Interviewer: How does the starting nanobody sit on its target, Shufflon protein B from Enterobacteriaceae?

Target: MKCQSGRWQKVGEGDVQVVSVTAEAWRFPSATAWCPAGKKVTGGGANCFTPGGSIWLVHSTPAGDNGWVATCDTTQNKYASIIVHALCR

Starting design: DVQLVESGGGLVQAGGSLRLSCAASGFTFSNYNMYWGRQAPGKGREWVSGIIFLTGYTAYASSVKGRFTISRDNAKNTLYLQMNNLKPEDTALYYCARQEQASNYEGGRLEYHWGQGTQVTVSS

Structure prediction before any mutation:
């Protein structure tokens, strides 16, 4: 944060763009949300979904400095889904 | 070009072991989730085992858990399947597969790039 002309501005707080991607796969639904050119990833997350069963996040982490990658697994021998979000600025 | 070349199949007696290999080229192997699948005569293709790239997390079909071990060597761009205590019902064409990466889409089923397969035949 810095103060300019008596007003507070957060350094590095330009517009935040949320990029999202949905994927479906057997056992390991996985996806990467890539930030637009010229933006860097500042955060991210994922949601794992399967109808009727246990599902869990295996990993959720930055992809370099410009994306977010995540993967789910499930106890069901069938397709499951993931939604991955990258917060980009 | 993405290429997946399986090897190590053959004829083995029940109770025996085989190690399958999958040589990968044409992509950054260490950045992809990898799978083994199989197709027995008269049946559809089924997933046998998978390994994720980032953490090395592994999963198995219940029919092979405790007998089969998936592994990868990123320095050699090679995926492995160690198969122990083989049974006649393990007879199948075994395929290596690379899971395609999804990015910046709304909805979609991941596509897989499959190899040509290697035959495993287990005699009783």
């Amino acid at each position: 944060m810095k103060c300019q002309s008596g007003r507070w501005q957060k350094v590095g707080e330009g517009d935040v763009q949320v990029v999202s991607v949905t994927a479906e796969a057997w056992r390991f639904p996985s996806a990467t949300a890539w930030c637009p050119a010229g933006k860097k990833v500042t955060g991210g997350g994922a949601n794992c979904f399967t109808p009727g069963g246990s599902i869990w996040l295996v990993h959720s982490t930055p992809a370099g400095d410009n994306g977010w990658v995540a993967t789910c697994d499930t106890t069901q021998n069938k397709y499951a889904s993931i939604i991955v979000h990258a917060l980009c600025r | 070009d993405v290429q997946l070349v399986e090897s190590g199949g053959g004829l083995v007696q029940a109770g025996g072991s085989l190690r399958l290999s999958c040589a990968a080229s044409g992509f950054t192997f260490s950045n992809y989730n990898m799978y083994w699948g199989r197709q027995a005569p008269g049946k559809g293709r089924e997933w046998v085992s998978g390994i994720i790239f980032l953490t090395g997390y592994t999963a198995y079909a219940s029919s092979v858990k405790g007998r089969f071990t998936i592994s990868r060597d990123n320095a050699k761009n090679t995926l492995y399947l160690q198969m122990n205590n083989l049974k006649p019902e393990d007879t199948a064409l075994y395929y290596c597969a690379r899971q395609e990466q999804a990015s910046n889409y709304e909805g979609g089923r991941l596509e897989y790039h499959w190899g040509q397969g290697t035959q495993v035949t287990v005699s009783s």

Designer: Every structure and outcome here is a computed prediction, with nothing measured. Numbering runs sequentially along each chain, not by an antibody scheme. The binder's CDR3 loop pairs backbone to backbone with target Glu24 and Thr32, and its Arg109 forms a salt bridge with that glutamate. CDR2 covers target Phe28, Val58 and His59, while CDR1 also touches Phe28 and framework Trp47 rests against target Trp26.

Interviewer: The first round puts aspartate in place of Ser103 and glutamine in place of Leu110, both in CDR3. What happens?

Designer: A predicted gain, and this becomes the working design. Serine only grazes the target, whereas Asp103 lies against target Thr32 and Trp34, hydrogen-bonding to the latter. Gln110 keeps leucine's contacts and adds a hydrogen bond to target Ser30's backbone. Either polar group could be responsible.

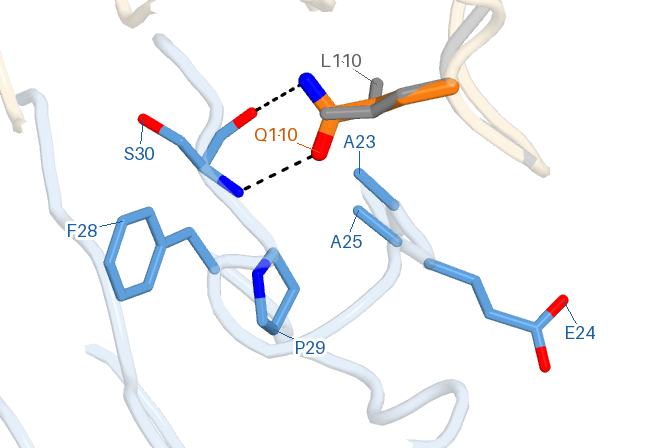
Glutamine in place of Leu110 near target Ala23, Glu24, Ala25 and Ser30, with the old side chain gray, the new orange and the target blue. Here and below, any dashes link polar atoms that lie close in one sampled model; the discussion ignores those that don't recur across predictions.

Interviewer: What about aspartate in place of CDR1's Asn33, with valine in place of Ile51 and phenylalanine in place of Tyr57 in CDR2?

Designer: A large predicted loss, with no reliable placement of the binder. Phenylalanine lacks the hydroxyl that lets Tyr57 hydrogen-bond to target Trp56 and Asp73. That may matter, but the other mutations cannot be excluded.

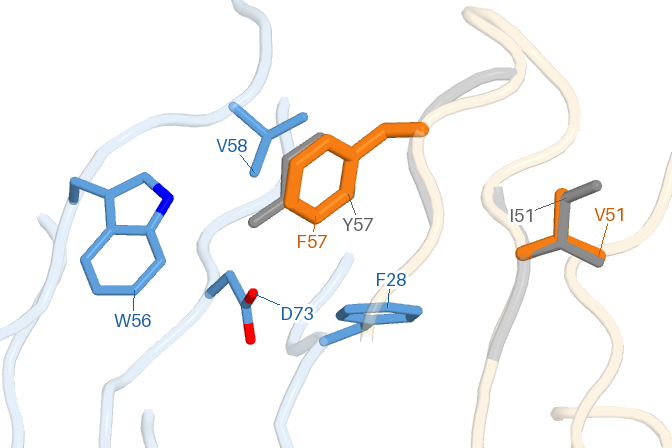
Phenylalanine in place of Tyr57 and valine in place of Ile51, overlaid on the earlier pose near target Phe28, Trp56 and Asp73.

Interviewer: And tryptophan in place of Tyr57, alone?

Designer: That is predicted to be deleterious. Tryptophan still bonds to target Asp73 but loses target Phe28 and Trp56, suggesting that the larger ring fits less well.

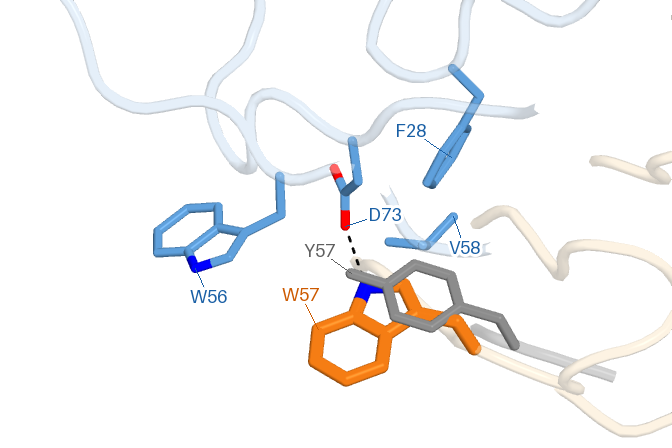
Tryptophan in place of Tyr57 near target Phe28, Trp56, Val58 and Asp73.

Interviewer: How about histidine in place of CDR2's Leu54, with arginine in place of Asn104 and leucine in place of Tyr105 in CDR3?

Designer: This is expected to be a much weaker binder. His54 still meets target His59, but positions 104 and 105 let go of target Trp34, and Asn104's bonds to the target backbone vanish. The CDR3 mutations look the likelier cause.

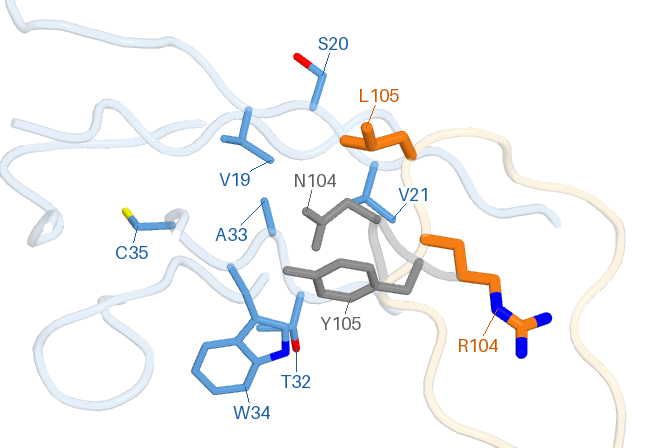
Arginine in place of Asn104 and leucine in place of Tyr105 near target Val19, Thr32 and Trp34.

Interviewer: What of tryptophan in place of CDR1's Tyr35 and leucine in place of Ile51?

Designer: They are predicted to be neutral and are not kept. Position 35 loses its contact with target Phe28 and its bond to target Trp26's backbone, so those seem dispensable. Position 51 stays marginal.

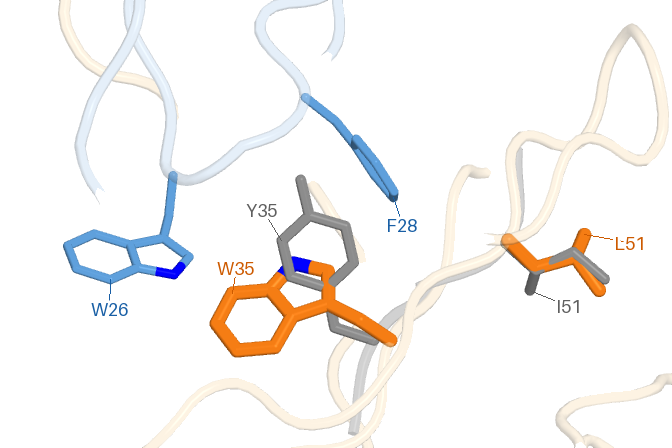
Tryptophan in place of Tyr35 and leucine in place of Ile51 near target Trp26 and Phe28.

Interviewer: And tyrosine in place of Asn104, with arginine in place of Gln110?

Designer: The pair is predicted to be strongly deleterious. Both mutations replace amides that bond to the target backbone with bulkier groups, but no trustworthy pose emerges to show what goes amiss.

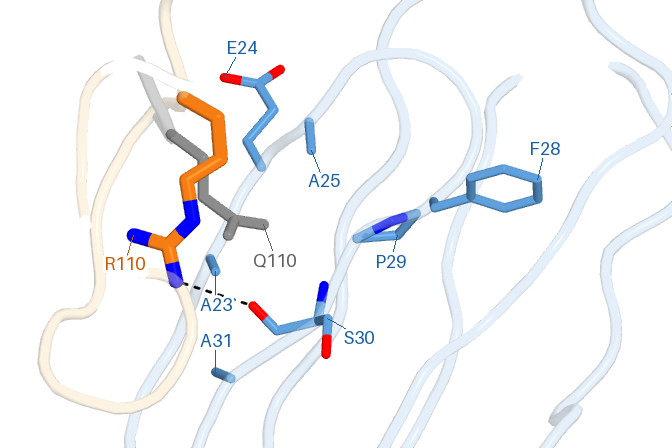
Arginine in place of Gln110 near target Ala23, Glu24, Ala25 and Ser30.

Interviewer: What follows from serine in place of CDR2's Thr55, isoleucine in place of Asp103 and threonine in place of Asn104?

Designer: A predicted loss. Positions 103 and 104 stop hydrogen-bonding to target Trp34, and the backbone at 104 pairs with target Thr22 instead of Thr32, suggesting a shifted loop. Ser55 also largely loses target His59, so the cost may be shared.

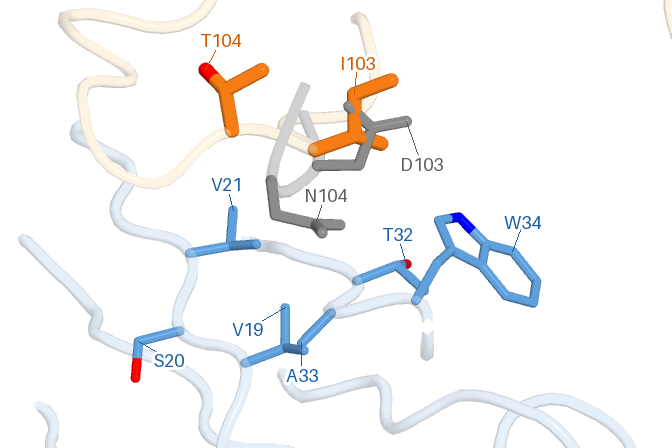
Threonine in place of Asn104 and isoleucine in place of Asp103 near target Val19, Thr32 and Trp34.

Interviewer: Take isoleucine in place of Leu54, serine in place of Asp103 and lysine in place of CDR3's Glu111. How does that fare?

Designer: No real change is predicted, so the working design stands. Ile54 adds target Val69, Ser103 gives up the bond to target Trp34, and position 111 has no lasting contact either way. The effects may be small or may cancel.

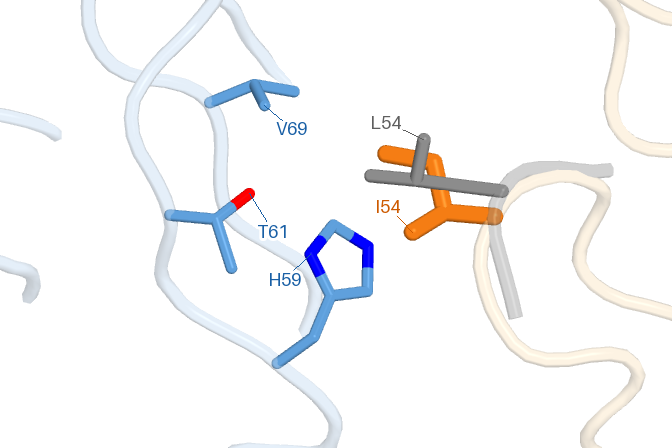
Isoleucine in place of Leu54 near target His59, Thr61 and Val69.

Interviewer: What does proline in place of CDR3's Gly107 do?

Designer: It is predicted to be beneficial and joins the working design. Both residues merely brush target Val21 and Thr22, so contacts don't explain it. Proline restricts the backbone and may hold the loop in its bound shape.

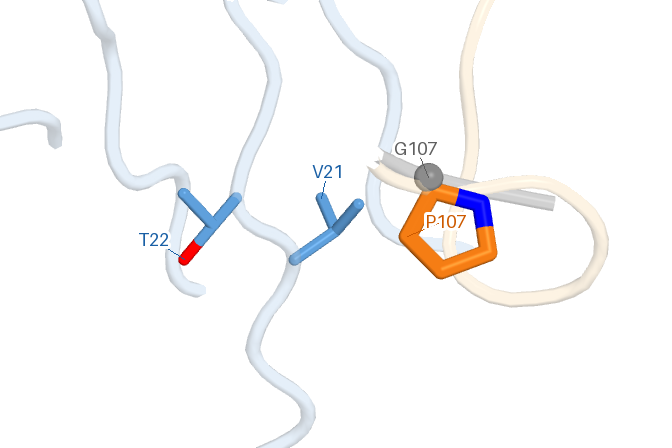
Proline in place of Gly107 near target Val21 and Thr22.

Interviewer: And serine in place of Asp103, with asparagine in place of Arg109?

Designer: That brings a large predicted loss. The bond to target Trp34 goes, as do the salt bridge to target Glu24 and close packing against target Tyr79. Ser103 also appears in a neutral round, which points tentatively to the missing arginine.

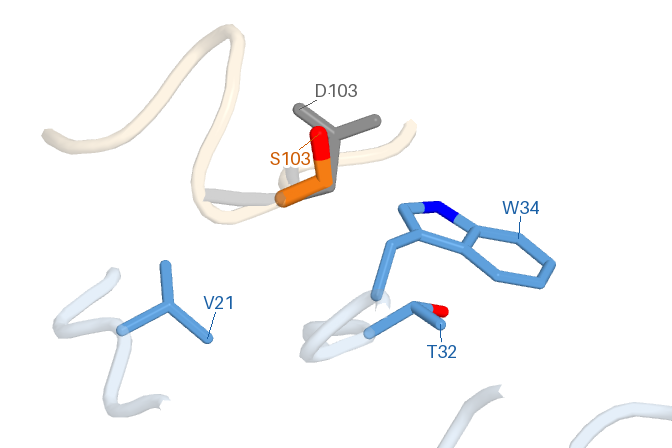
Serine in place of Asp103 near target Val21, Thr32 and Trp34.

Interviewer: How about arginine in place of Gln99, early in CDR3?

Designer: The variant is expected to be a weaker binder. Arginine keeps the bond to target Phe28's backbone and reaches target Ala25, but binder Tyr35 and Tyr57 lose their bonds to target Trp26 and Trp56, respectively. The longer, charged side chain may unsettle its surroundings.

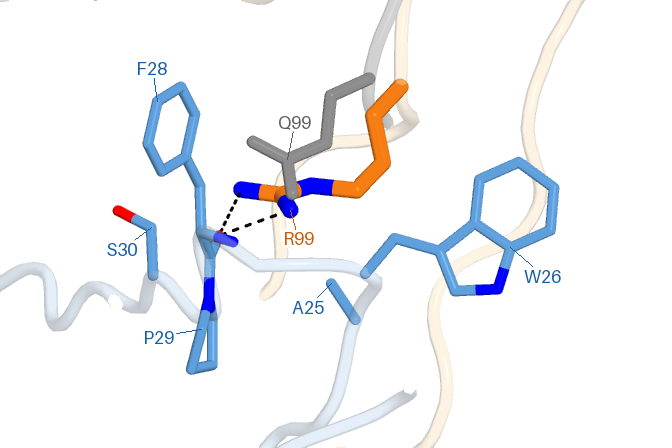
Arginine in place of Gln99 near target Ala25, Trp26 and Phe28.

Interviewer: What about histidine in place of Arg109 and glutamate in place of Gln110?

Designer: Together they are predicted to be highly deleterious. The salt bridge to target Glu24 disappears, along with binder Gly108's backbone bond to it. Glu110 bonds to target Tyr79 instead of Ser30. Removing a positive charge and adding a negative one beside the target's glutamate is plausibly unfavorable.

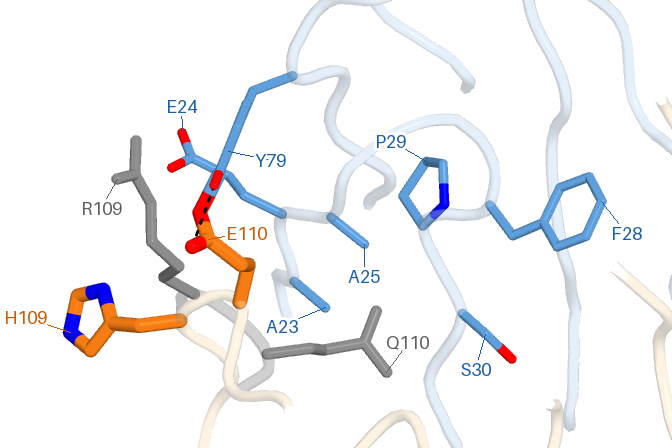
Glutamate in place of Gln110 and histidine in place of Arg109 near target Glu24, Ser30 and Tyr79.

Interviewer: And phenylalanine in place of Leu54, with glutamine in place of Arg109?

Designer: The result is a predicted loss. Phe54 extends onto target Thr61 and Val69, and Gln109 hydrogen-bonds to target Tyr79 and, through its backbone, Glu24. Those additions apparently don't make up for the salt bridge, though neither mutation is isolated.

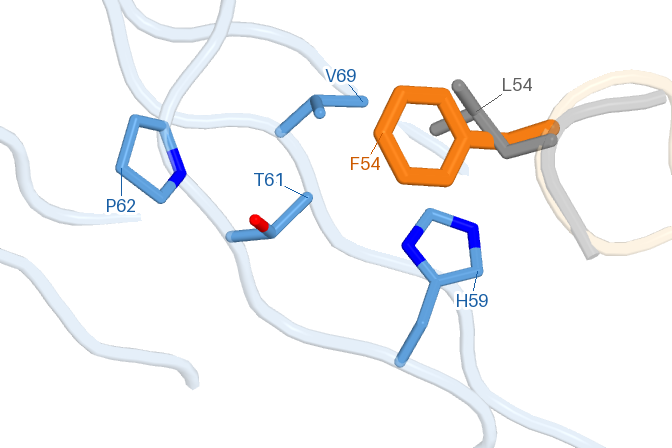
Phenylalanine in place of Leu54 near target His59, Thr61 and Val69.

Interviewer: What comes of methionine in place of Gln99?

Designer: It is expected to give a far weaker binder. Methionine nestles against target Ala25 and Phe28 but cannot donate glutamine's hydrogen bond to the Phe28 backbone. Arginine keeps that bond and costs less, suggesting that this site needs a donor.

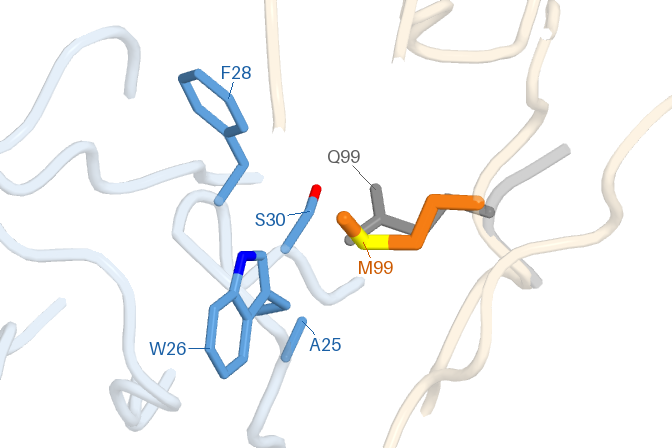
Methionine in place of Gln99 near target Ala25, Trp26 and Phe28.

Interviewer: How do arginine in place of Tyr35, serine in place of Thr55 and alanine in place of CDR3's Gly108 fare?

Designer: They give a large predicted loss. Arg35 bonds to the backbone of target Trp26 and Arg27, but Ser55 loosens from target His59, and Ala108 loses glycine's backbone pairing with target Thr22 and Glu24. That pairing may need glycine's small size or flexibility, although this round cannot separate the causes.

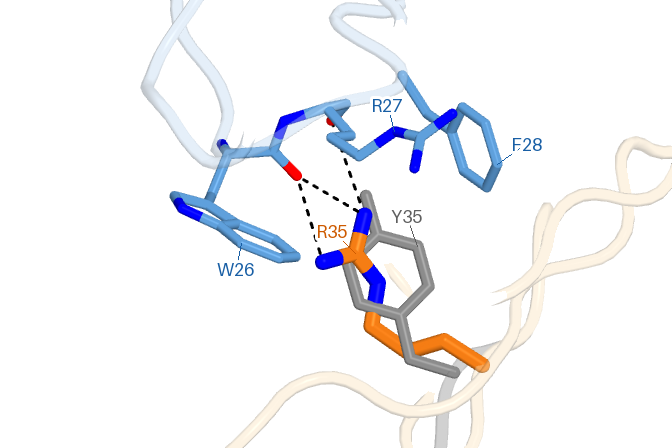
Arginine in place of Tyr35 near target Trp26, Arg27 and Phe28.

Interviewer: And histidine in place of Tyr35, arginine in place of Leu54 and serine in place of CDR2's Ala59?

Designer: This is expected to be a stronger binder, and all three are kept. Ser59 retains alanine's contact with target Phe28 and, having a hydroxyl, adds hydrogen bonds to target Arg27 and Asp73. His35 trades the bond to target Trp26 for contact with Arg27, while Arg54 covers target Val69 as well as His59. No single mutation can take the credit.

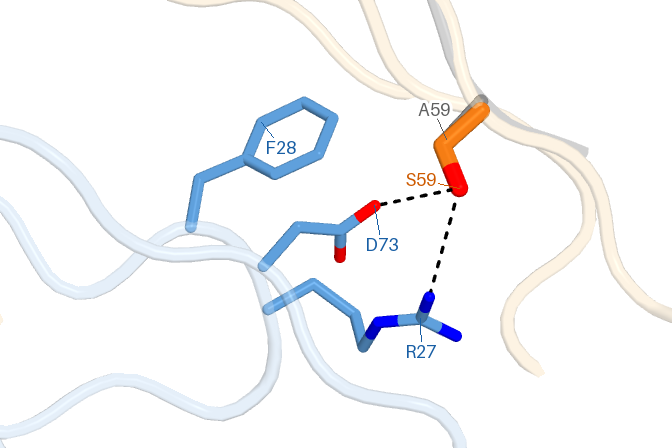
Serine in place of Ala59 near target Arg27, Phe28 and Asp73.

Interviewer: Which design is best overall?

Designer: That one, carrying His35, Arg54, Ser59, Asp103, Pro107 and Gln110. It shows a large predicted gain over the start, with a confidently modelled interface.

Final design: DVQLVESGGGLVQAGGSLRLSCAASGFTFSNYNMHWGRQAPGKGREWVSGIIFRTGYTSYASSVKGRFTISRDNAKNTLYLQMNNLKPEDTALYYCARQEQADNYEPGRQEYHWGQGTQVTVSS

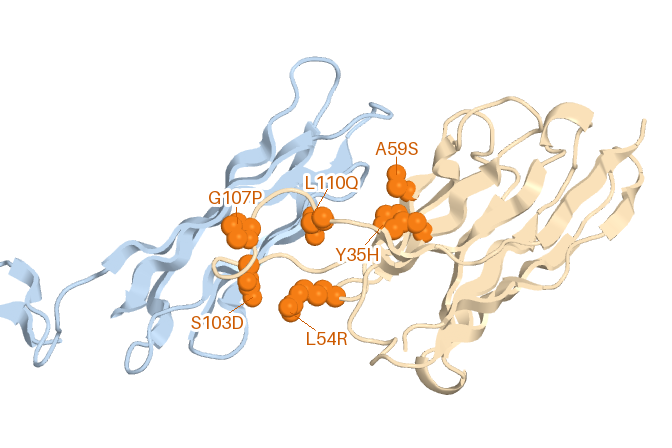
The final complex, with the target pale blue, the binder pale orange and side chains that differ from the start as orange spheres.

Interviewer: So what does this target want from a binder?

Designer: The predictions favor a CDR3 whose backbone pairs with target Thr22, Glu24 and Thr32, with proline at binder position 107 and probably glycine at 108. They favor amides at binder positions 99, 104 and 110 for bonding to the target backbone, and arginine at 109 against target Glu24. The case for binder Asp103 is less firm.

In CDR2 they favor tyrosine at 57 and probably a small hydroxyl side chain at 59, facing target Phe28 and Asp73. Binder positions 35 and 54 appear more permissive.

They argue against tryptophan at binder position 57 and arginine or methionine at 99. Less certainly, since those mutations come in groups, they also argue against replacing Asn104, enlarging Gly108 or removing Arg109's charge.